Side-chain swaps in a nanobody against peptide deformylase

A tryptophan on a β-strand is the most distinctive residue of this site on peptide deformylase from Candidatus Shapirobacteria. The site also takes in glycine-containing loops, helical segments and several lysines. All structures here are predicted, and every effect on binding is inferred from computed ratings of their interfaces rather than measured.

Target sequence: MFFSKMIKLAMRSEIVMFPNKILRAKTKRIERVDEKLLEEIRKLKKILEESENGAGLAATQIGISKSFLGIKDKGEVKILINPIMEASFGEKVYPKIISEGGGESDFLEGCLSFPDLYGTVKRFLKIKVSWEEVKNKKLETRHETLEGFEAIVWQHEEDHLRGVLFVDHIKEEGGKFYYWKDKEKIKVDVNEILVKEK

Starting nanobody: QVQLVESGGGLVQAGGSLRLSCAASGSGFTVYLMGWYRQAPGKQREVVATSSRGSPPDYADSVKGRFTISRDNDKNTVDLQMNNLKPEDTADYYCRAVFKYRDFGIVEYWGQGTQVTVSS

Predicted structure:
């Protein structure tokens, strides 16, 4: 109880919650590496490393209006500076989870800035991306093709850097949207959440 | 990617017992909640018992004291021990699981169902 309460308090103080205005910031490209950027990157990396099940985190979600994000894969956090989608393959689709028996279920996307809210969002399942990494205090470009959930997470986090939130996609696309805590699954009109921004 | 396998249904006399079992698996996902639901012919599906991590089990009023849900987190299995069965318990019984992909998203999946028939 005490340890769990301490973790929850720390996450609330570090993670920006909707409808905070910083989540709508359109970040600027990072052109050079300075001491402040390195400190901000270390902050994001630490937060994501300490998140047991963290998948990704954008700089704006911790109050930083700069173009970088973190993705956690196999326990390792990678920092992506100035991420760019170079190409997408196929069309955006609602991701599906398929059982070995052939049944399908919708994947319900969530966000740390919207606790207990989940919905269906159309995403590309395959993308080609680039980003920059800090190496020897300079920025070096990297390229990668991402598929599946890696592609989905990348798109979710990069949206944040442009002030785009997953609820925006749900509204535009007419997707499904739920409040889901413990056992309760309750349909929510996404406009009921978006109105809180005003 | 995910699977639910149910077993243990069948025909039993009133007053008898059955044990249902459900095993969940899915690479890349963790199992957050498991439960048993049932649907009698011509009726809506209803909850029977649920088990989530860190919470006591919940039971429908109609089965309290007769049914016991138990969960094995290592095997991702949930069993339903059904005692003192009544004809009114006759239904298709479905396992339900909620799978989480890290802190990023969730999926709900239902088993194929297993028939329980309680004869008078």
């Amino acid at each position: 109880m005490f340890f769990s309460k301490m973790i929850k308090l720390a996450m609330r103080s570090e993670i920006v919650m909707f409808p905070n205005k910083i989540l709508r910031a359109k970040t600027k490209r990072i052109e050079r590496v300075d001491e402040k950027l390195l400190e901000e990157i270390r902050k994001l990396k630490k937060i994501l490393e300490e998140s047991e099940n963290g998948a990704g985190l954008a700089a704006t979600q911790i109050g930083i209006s700069k173009s970088f994000l973190g993705i956690k894969d196999k326990g390792e956090v990678k920092i992506l500076i100035n991420p760019i989608m170079e190409a997408s393959f196929g069309e955006k689709v609602y991701p599906k989870i398929i059982s070995e028996g052939g049944g399908e279920s919708d994947f319900l996307e969530g966000c740390l800035s919207f606790p207990d809210l989940y919905g269906t969002v159309k995403r590309f399942l395959k993308i080609k991306v680039s980003w920059e990494e800090v190496k020897n205090k300079k920025l070096e470009t990297r390229h990668e093709t991402l598929e599946g959930f890696e592609a989905i997470v990348w798109q979710h986090e990069e949206d944040h850097l442009r002030g785009v939130l997953f609820v925006d996609h749900i509204k535009e696309e007419g997707g499904k949207f739920y409040y889901w805590k413990d056992k309760e699954k309750i349909k929510v009109d996404v406009n009921e959440i978006l109105v809180k921004e005003k | 990617q995910v699977q639910l396998v149910e077993s243990g249904g069948g025909l039993v006399q009133a007053g008898g017992s059955l044990r249902l079992s459900c095993a969940a698996s899915g690479s890349g996902f963790t199992v957050y909640l498991m439960g048993w639901y049932r649907q009698a012919p011509g009726k809506q599906r209803e909850v029977v018992a649920t088990s989530s991590r860190g919470s006591p089990p919940d039971y429908a009023d109609s089965v309290k004291g007769r049914f016991t849900i138990s969960r094995d987190n290592d095997k991702n299995t949930v069993d339903l021990q059904m005692n003192n069965l009544k004809p009114e318990d006759t239904a298709d019984y479905y396992c339900r699981a909620v799978f989480k992909y890290r802190d990023f998203g969730i999926v709900e999946y239902w088993g194929q169902g297993t028939q329980v028939t309680v004869s008078s």

Numbering is sequential along each chain and follows no antibody scheme. Each variant carries swaps in the parent sequence, meaning the best binder so far.

Variant 1 combines p.Gly28Glu in CDR1 with p.Glu108Asp in CDR3. Gly28 has no stable contact, while Glu108 lies against target Trp180, forms a salt bridge with Lys185 and makes a backbone hydrogen bond to Ser105. The modelled interaction gets stronger, and this becomes the parent sequence. Asp108 gives up only the Ser105 bond, Glu28 reaches target Phe149, and binder Thr50 gains a hydrogen bond to target Lys183. Either swap could be responsible.

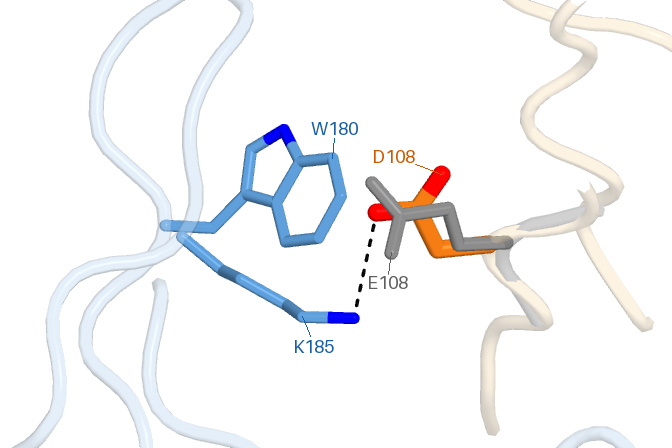
The p.Glu108Asp swap beside target Trp180 and Lys185, with the old side chain gray, the new one orange and target residues blue. Each close-up shows one of several predicted models, with close polar atoms joined by dashes; the description keeps to bonds found in a majority of the models.

Variant 2 carries p.Glu28Tyr and p.Phe104Trp. Glu28 touches target Phe149. Phe104, in CDR3, sits in a pocket of target Phe107, Glu109, Ile152, Val153 and His156, its backbone hydrogen-bonded to that of Gly110. The variant ranks far lower. No reliable pose emerges; the indole may be too large for the pocket, although Tyr28 could contribute.

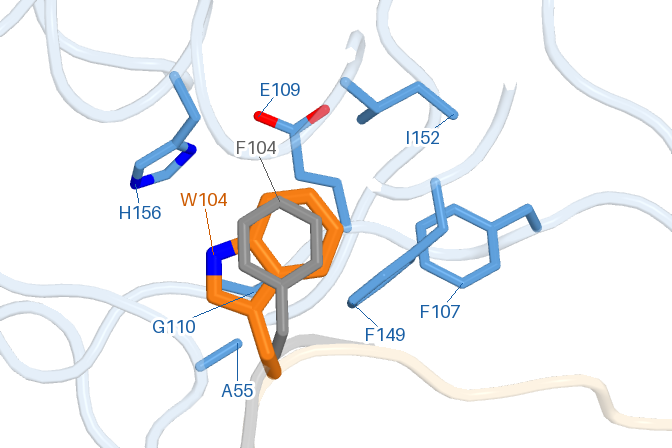
The p.Phe104Trp swap among target Phe107, Glu109, Ile152 and His156.

Variant 3 introduces p.Phe29Ile and p.Tyr32Thr in CDR1, with p.Tyr101Met and p.Ile106Thr in CDR3. Phe29 and Tyr101 share target Phe149, Tyr101 also meets target Phe107, and Tyr32 grazes target Trp180 and Asp182. Ile106 pairs its backbone with target Leu108 and rests against Leu108, Tyr118 and Trp180. These swaps are predicted to diminish binding greatly. The binder cannot be placed with confidence, plausibly because so much nonpolar surface is removed at once.

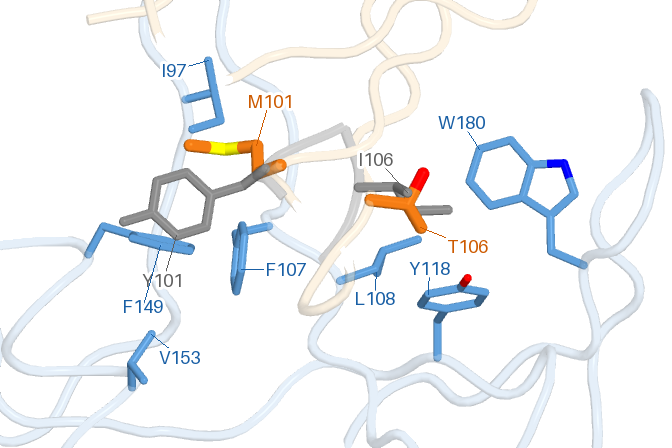
The p.Ile106Thr and p.Tyr101Met swaps with target Phe107, Tyr118, Phe149 and Trp180.

In variant 4, p.Leu33Trp alters a CDR1 contact with target Lys183, and p.Ile106Val shortens the residue facing target Leu108, Tyr118 and Trp180. It comes out far behind in the prediction. Both positions keep their partners, though the contacts recently gained by binder Glu28 and Thr50 vanish. That hardly explains so large a drop; valine may underfill its space, or tryptophan may crowd its neighbours.

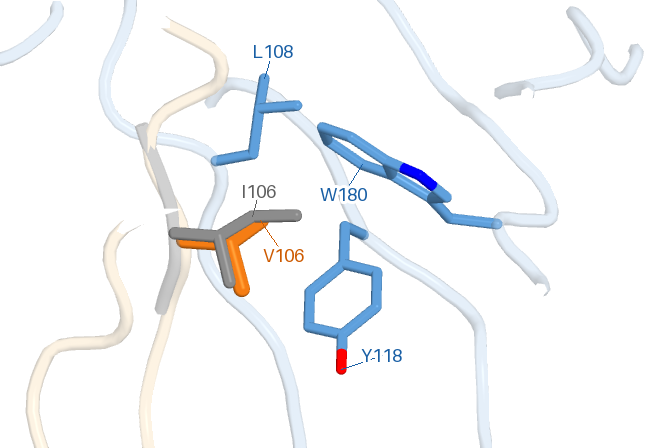
The p.Ile106Val swap against target Leu108, Tyr118 and Trp180.

Variant 5 pairs p.Phe104Asp, in the pocket by target Val153 and His156, with p.Ile106Leu, on the patch around target Trp180. By the score it is far inferior, and it yields no trustworthy pose. Burying a carboxylate in place of a phenyl ring is the likeliest cost, but the leucine is not tested alone.

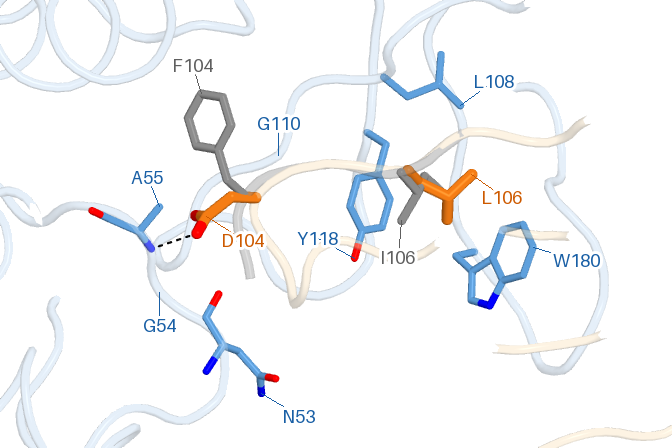
The p.Phe104Asp and p.Ile106Leu swaps near target Ala55, Leu108, Gly110 and Trp180.

Variant 6 makes p.Ser52Ile in CDR2, where serine only brushes target Lys183, and p.Phe104Met in the pocket. It ranks about level with the parent sequence, which is retained. Ile52 now leans on target Lys183. Met104 keeps the backbone bond to target Gly110 and touches Ala55, Val153 and His156. A flexible nonpolar chain apparently can stand in for the ring, unless Ile52 offsets a loss.

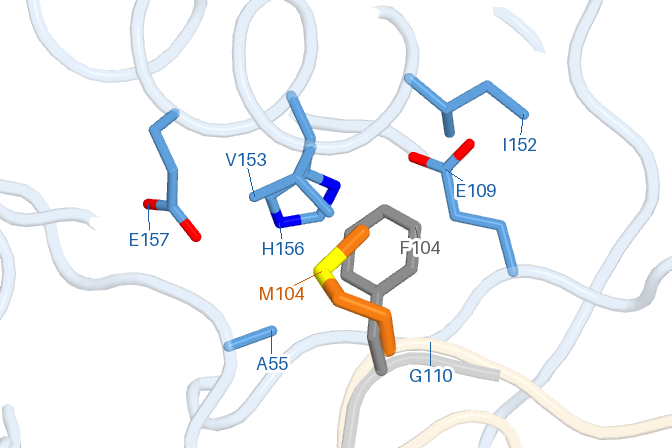
The p.Phe104Met swap among target Ala55, Gly110, Val153 and His156.

Variant 7 brings together p.Tyr32Leu, p.Met34Leu, p.Arg102Lys and p.Asp108Glu. In CDR1, Tyr32 makes only glancing contact and Met34 none that lasts. In CDR3, Arg102 touches target Ala55 and hydrogen-bonds to the Lys72 backbone, while Asp108 engages target Trp180 and Lys185. The modelled interaction gets weaker. Lys102 adds a salt bridge to target Asp73 and Glu108 recovers its bond to target Ser105, but binder Glu28 and Val107 lose target Phe149 and Phe107, respectively. These mixed changes single out no swap.

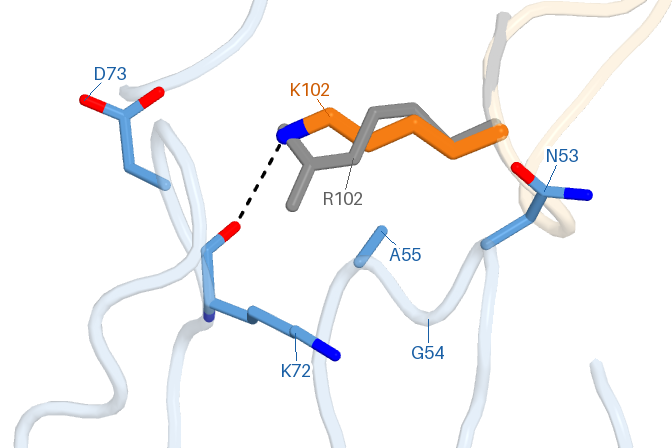
The p.Arg102Lys swap beside target Gly54, Ala55, Lys72 and Asp73.

Variant 8 comprises p.Ser55Glu in CDR2 and p.Lys100Leu, p.Arg102Lys and p.Ile106Met in CDR3. Ser55 and Lys100 lack stable partners, Arg102 meets target Ala55 and Lys72, and Ile106 covers the target's Trp180 patch. The variant comes out ahead in the prediction and becomes the parent sequence. Lys102 again bridges to target Asp73 and touches Gly54, Met106 keeps the partners of isoleucine, and Glu55 just reaches target Lys183. Leu100 makes no lasting contact, and binder Asp108 shifts its packing from target Trp180 to Lys185. The salt bridge and methionine's pliable fit against aromatic rings may both help, but neither is isolated.

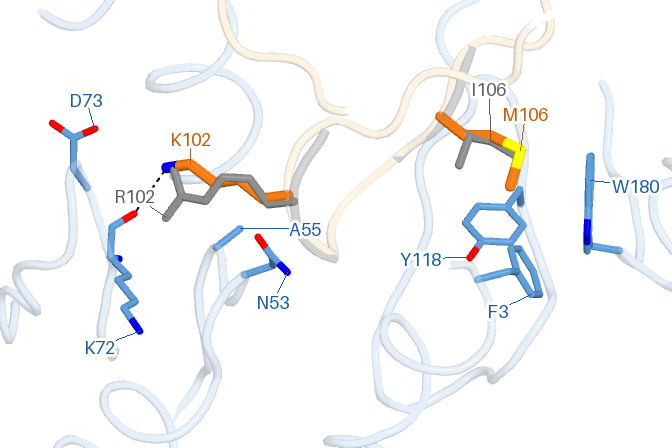
The p.Ile106Met and p.Arg102Lys swaps with target Lys72, Asp73, Tyr118 and Trp180.

Variant 9 contains p.Tyr32Asn, p.Ser52Gly and, in CDR3, p.Val98Arg and p.Val107Phe. Tyr32 now rests on target Phe3, Ser52 skims target Lys183, Val98 meets target Trp180, and Val107 lies on target Ile97 and Phe107. The variant ranks lower. Arg98 still touches target Trp180 and the new phenylalanine adds target Phe149, but the pose shifts. Although binder Glu55 gains a salt bridge to target Lys183, framework Val2 and Gln3 lose target Ile97 and Glu100. The bulkier CDR3 residues may displace the binder.

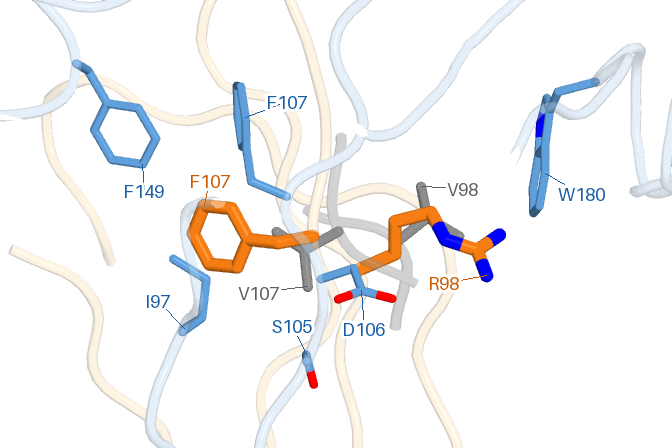
The p.Val107Phe and p.Val98Arg swaps near target Ile97, Phe107, Phe149 and Trp180.

Variant 10 changes CDR2 through p.Arg53Leu and p.Pro56Ser. Arg53 scarcely reaches target Met1, and Pro56 has no regular partner. Predicted binding is essentially unchanged, and neither swap is kept. Leu53 settles against target Phe2 while Ser56 stays free, suggesting that this peripheral contact adds little.

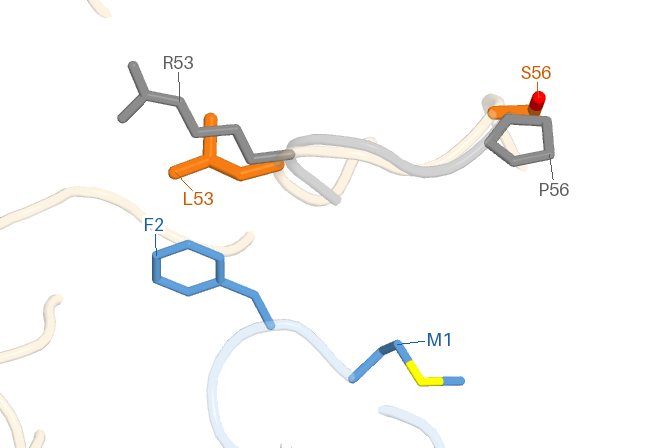
The p.Arg53Leu and p.Pro56Ser swaps with target Met1 and Phe2.

Variant 11 applies p.Met34Leu, at a position without stable target contact, and p.Ser52Val, at the fringe of target Lys183. It comes out about even in the prediction, so the parent sequence stands. Leu34 gains no partner. Val52 lies against target Lys183, as isoleucine does, and the extra packing again seems to matter little.

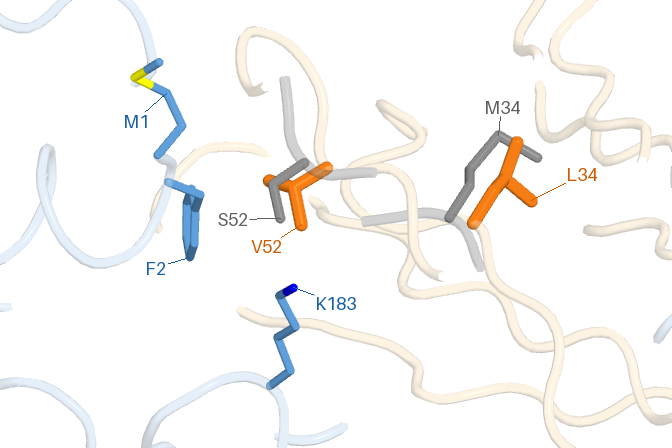
The p.Ser52Val and p.Met34Leu swaps with target Met1, Phe2 and Lys183.

Variant 12 consists of p.Lys102Thr and p.Asp108Gly, at residues that form salt bridges with target Asp73 and Lys185, respectively. The modelled interaction gets much weaker, and no dependable pose is found. Neither replacement can form an ion pair, which probably loosens CDR3, and glycine may add flexibility.

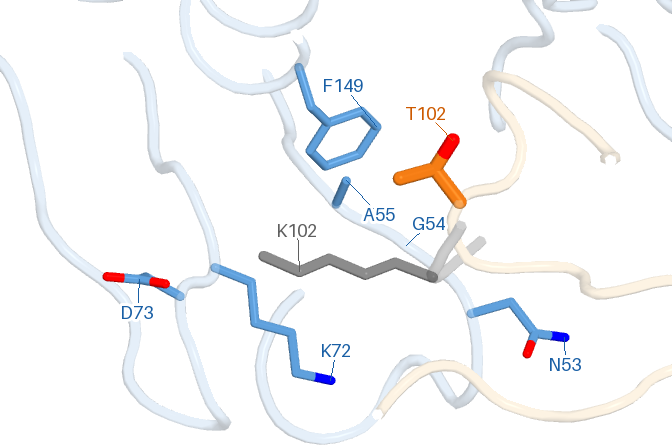
The p.Lys102Thr swap near target Ala55, Lys72 and Asp73.

Variant 13 joins p.Lys102Gln to p.Asp103Val. Lys102 bonds to target Lys72 and Asp73, while Asp103 lies along target Asn53 and Gly54 and hydrogen-bonds to the backbones of Asn53 and Ala55. The pair is predicted to diminish binding sharply. Gln102 bonds to the target's Ala55 backbone instead. Val103 keeps the bond to target Asn53 and touches Met6 and Leu112, but loses the Ala55 bond. Nonpolar contact seems a poor substitute for these polar links.

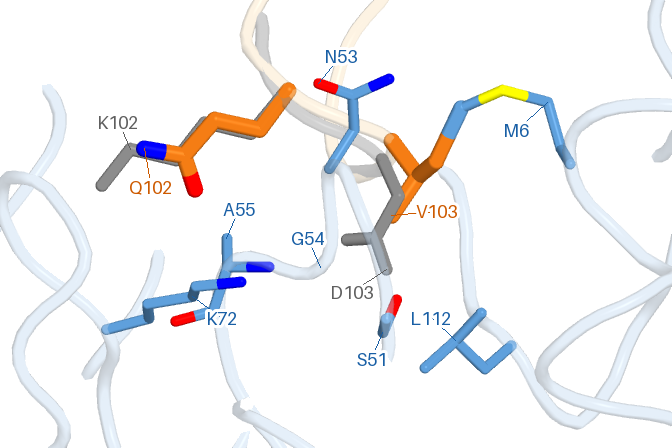
The p.Asp103Val and p.Lys102Gln swaps beside target Met6, Asn53, Ala55 and Leu112.

Variant 14 has p.Leu33Asp and p.Leu100Phe. Leu33 sits against target Trp180 and Lys183, whereas Leu100 has no fixed partner. It ranks far lower. Asp33 loses contact, Phe100 reaches target Tyr118 and Trp180, and the binder moves, separating its Val2, Gln3 and Phe29 from their partners. A charge may be unwelcome beside the tryptophan, or the new ring may force the shift.

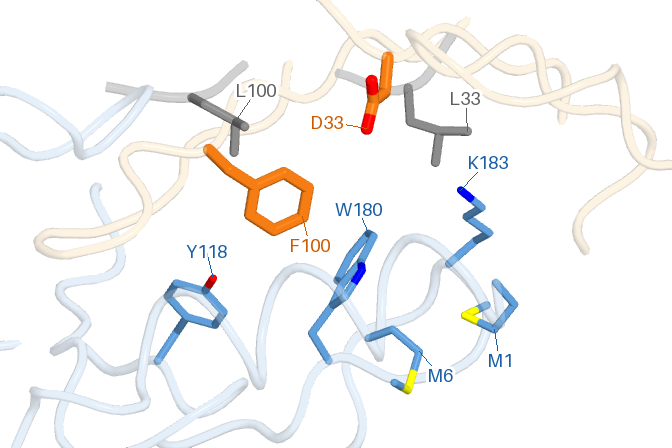
The p.Leu100Phe and p.Leu33Asp swaps near target Tyr118, Trp180 and Lys183.

Variant 15 combines p.Phe29Tyr, p.Arg96Lys, p.Tyr101Phe and p.Asp108Asn. Phe29 and Tyr101 both touch target Phe149, Arg96 in CDR3 hydrogen-bonds to the target's Lys183 backbone, and Asp108 pairs with target Lys185. The result is far inferior by the score. Its pose is too uncertain to interpret. Loss of the charge at binder position 108 would agree with variant 12, though any of these conservative swaps may contribute.

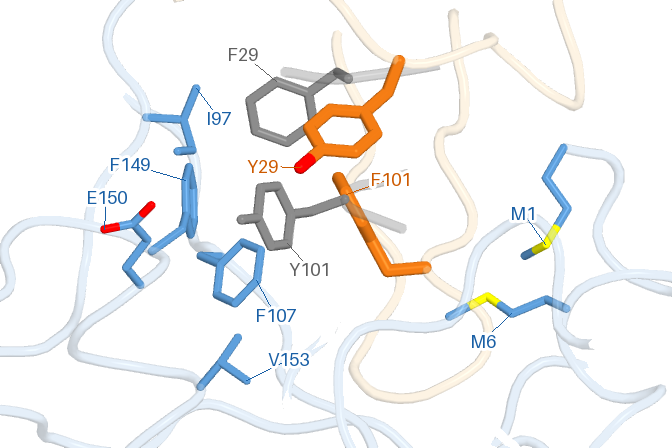
The p.Tyr101Phe and p.Phe29Tyr swaps, laid onto the pose of the parent sequence, near target Ile97, Phe107 and Phe149.

Variant 16 introduces p.Tyr32Met, p.Lys102Asn, p.Asp103Trp and p.Met106Phe. Tyr32 touches target Phe3, Lys102 and Asp103 engage the target's Asn53 to Ala55 loop, and Met106 covers its Trp180 patch. The variant falls far behind in the prediction. Met32, Trp103 and Phe106 find target Phe2, Ile7 and Phe3, respectively, but the bonds to target Ala55, Lys72 and Asp73 disappear. As in variant 13, losing those polar links plausibly outweighs the new packing.

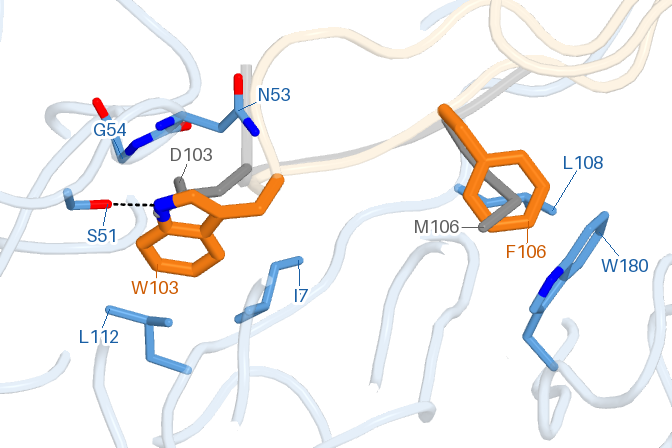
The p.Asp103Trp and p.Met106Phe swaps with target Ile7, Asn53, Leu108 and Trp180.

Variant 17 carries p.Phe29Leu, p.Leu100Met, p.Gly105Ile and p.Met106Ile. Phe29 meets target Phe149, Leu100 is unengaged, Gly105 skirts target residues Phe107 to Gly110, and Met106 lies on target Leu108, Tyr118 and Trp180. The modelled interaction gets weaker. Leu29 keeps its partner, Met100 reaches target Phe3, and Ile106 stops packing against target Leu108. Ile105 presses on target Phe107, Phe149 and Ile152 while binder Tyr101 and Phe104 lose target Phe107, so the added side chain may compete with its neighbours.

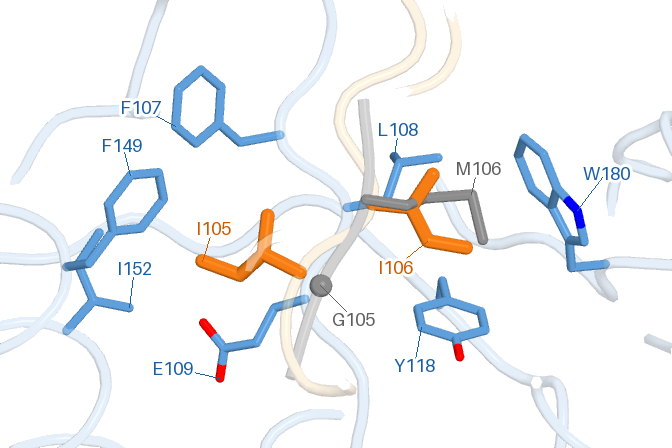
The p.Met106Ile and p.Gly105Ile swaps among target Phe107, Leu108, Ile152 and Trp180.

Variant 18 makes p.Phe29Trp, p.Leu33Tyr, p.Asp58Tyr and p.Phe104Met. Phe29 touches target Phe149, Leu33 spans target Trp180 and Lys183, Asp58 in CDR2 forms a salt bridge with that lysine, and Phe104 fills the pocket. The set is predicted to diminish binding. Trp29 adds target Ile97 and Phe107, but Tyr33 leaves target Trp180 and Met104 reaches less of the pocket. Tyr58 makes no stable contact, and binder Thr50 loses its bond to target Lys183. Since variant 6 tolerates Met104, the looser hold on that lysine is a reasonable suspect.

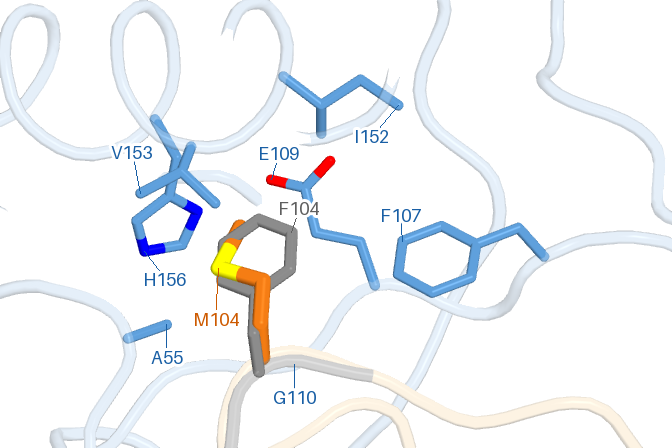
The p.Phe104Met swap among target Phe107, Glu109, Val153 and His156.

The best design overall is variant 8, which carries p.Gly28Glu, p.Ser55Glu, p.Lys100Leu, p.Arg102Lys, p.Ile106Met and p.Glu108Asp. It ranks far higher than the starting nanobody, and its interface is predicted with confidence.

Final sequence: QVQLVESGGGLVQAGGSLRLSCAASGSEFTVYLMGWYRQAPGKQREVVATSSRGEPPDYADSVKGRFTISRDNDKNTVDLQMNNLKPEDTADYYCRAVFLYKDFGMVDYWGQGTQVTVSS

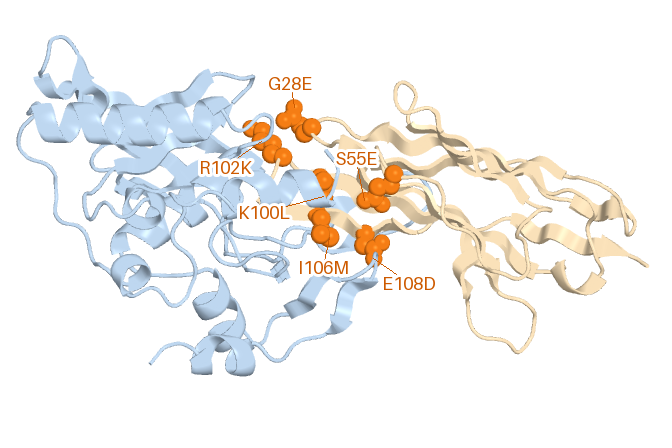
The whole final complex, with the target pale blue, the binder pale orange and side chains that differ from the start as orange spheres.

The predictions favor a binder whose CDR3 carries the interface, with backbone hydrogen bonds from positions 103, 104 and 106 to target Asn53, Gly110 and Leu108. They favor phenylalanine at binder position 104, with methionine tolerated in one setting, and methionine or isoleucine at 106 against target Tyr118 and Trp180. Around this nonpolar core they favor matched polar groups: Lys102 for target Asp73, Asp103 for the target's Ala55 backbone, an acid at 108 for target Lys185, and Asp58 for target Lys183. The best design also keeps Phe29 and Tyr101 on target Phe149, and Leu33 and Val98 on target Trp180.

Because the swaps come in groups, the cautions are inferences. The predictions disfavor variants that remove those charges, put tryptophan or aspartate at binder position 104, shorten 106, replace Leu33, or add bulk at 98, 105 and 107. Extra nonpolar contact at 52 or 53 makes little computed difference. Overall, they favor well-fitted side chains and intact salt bridges over added bulk.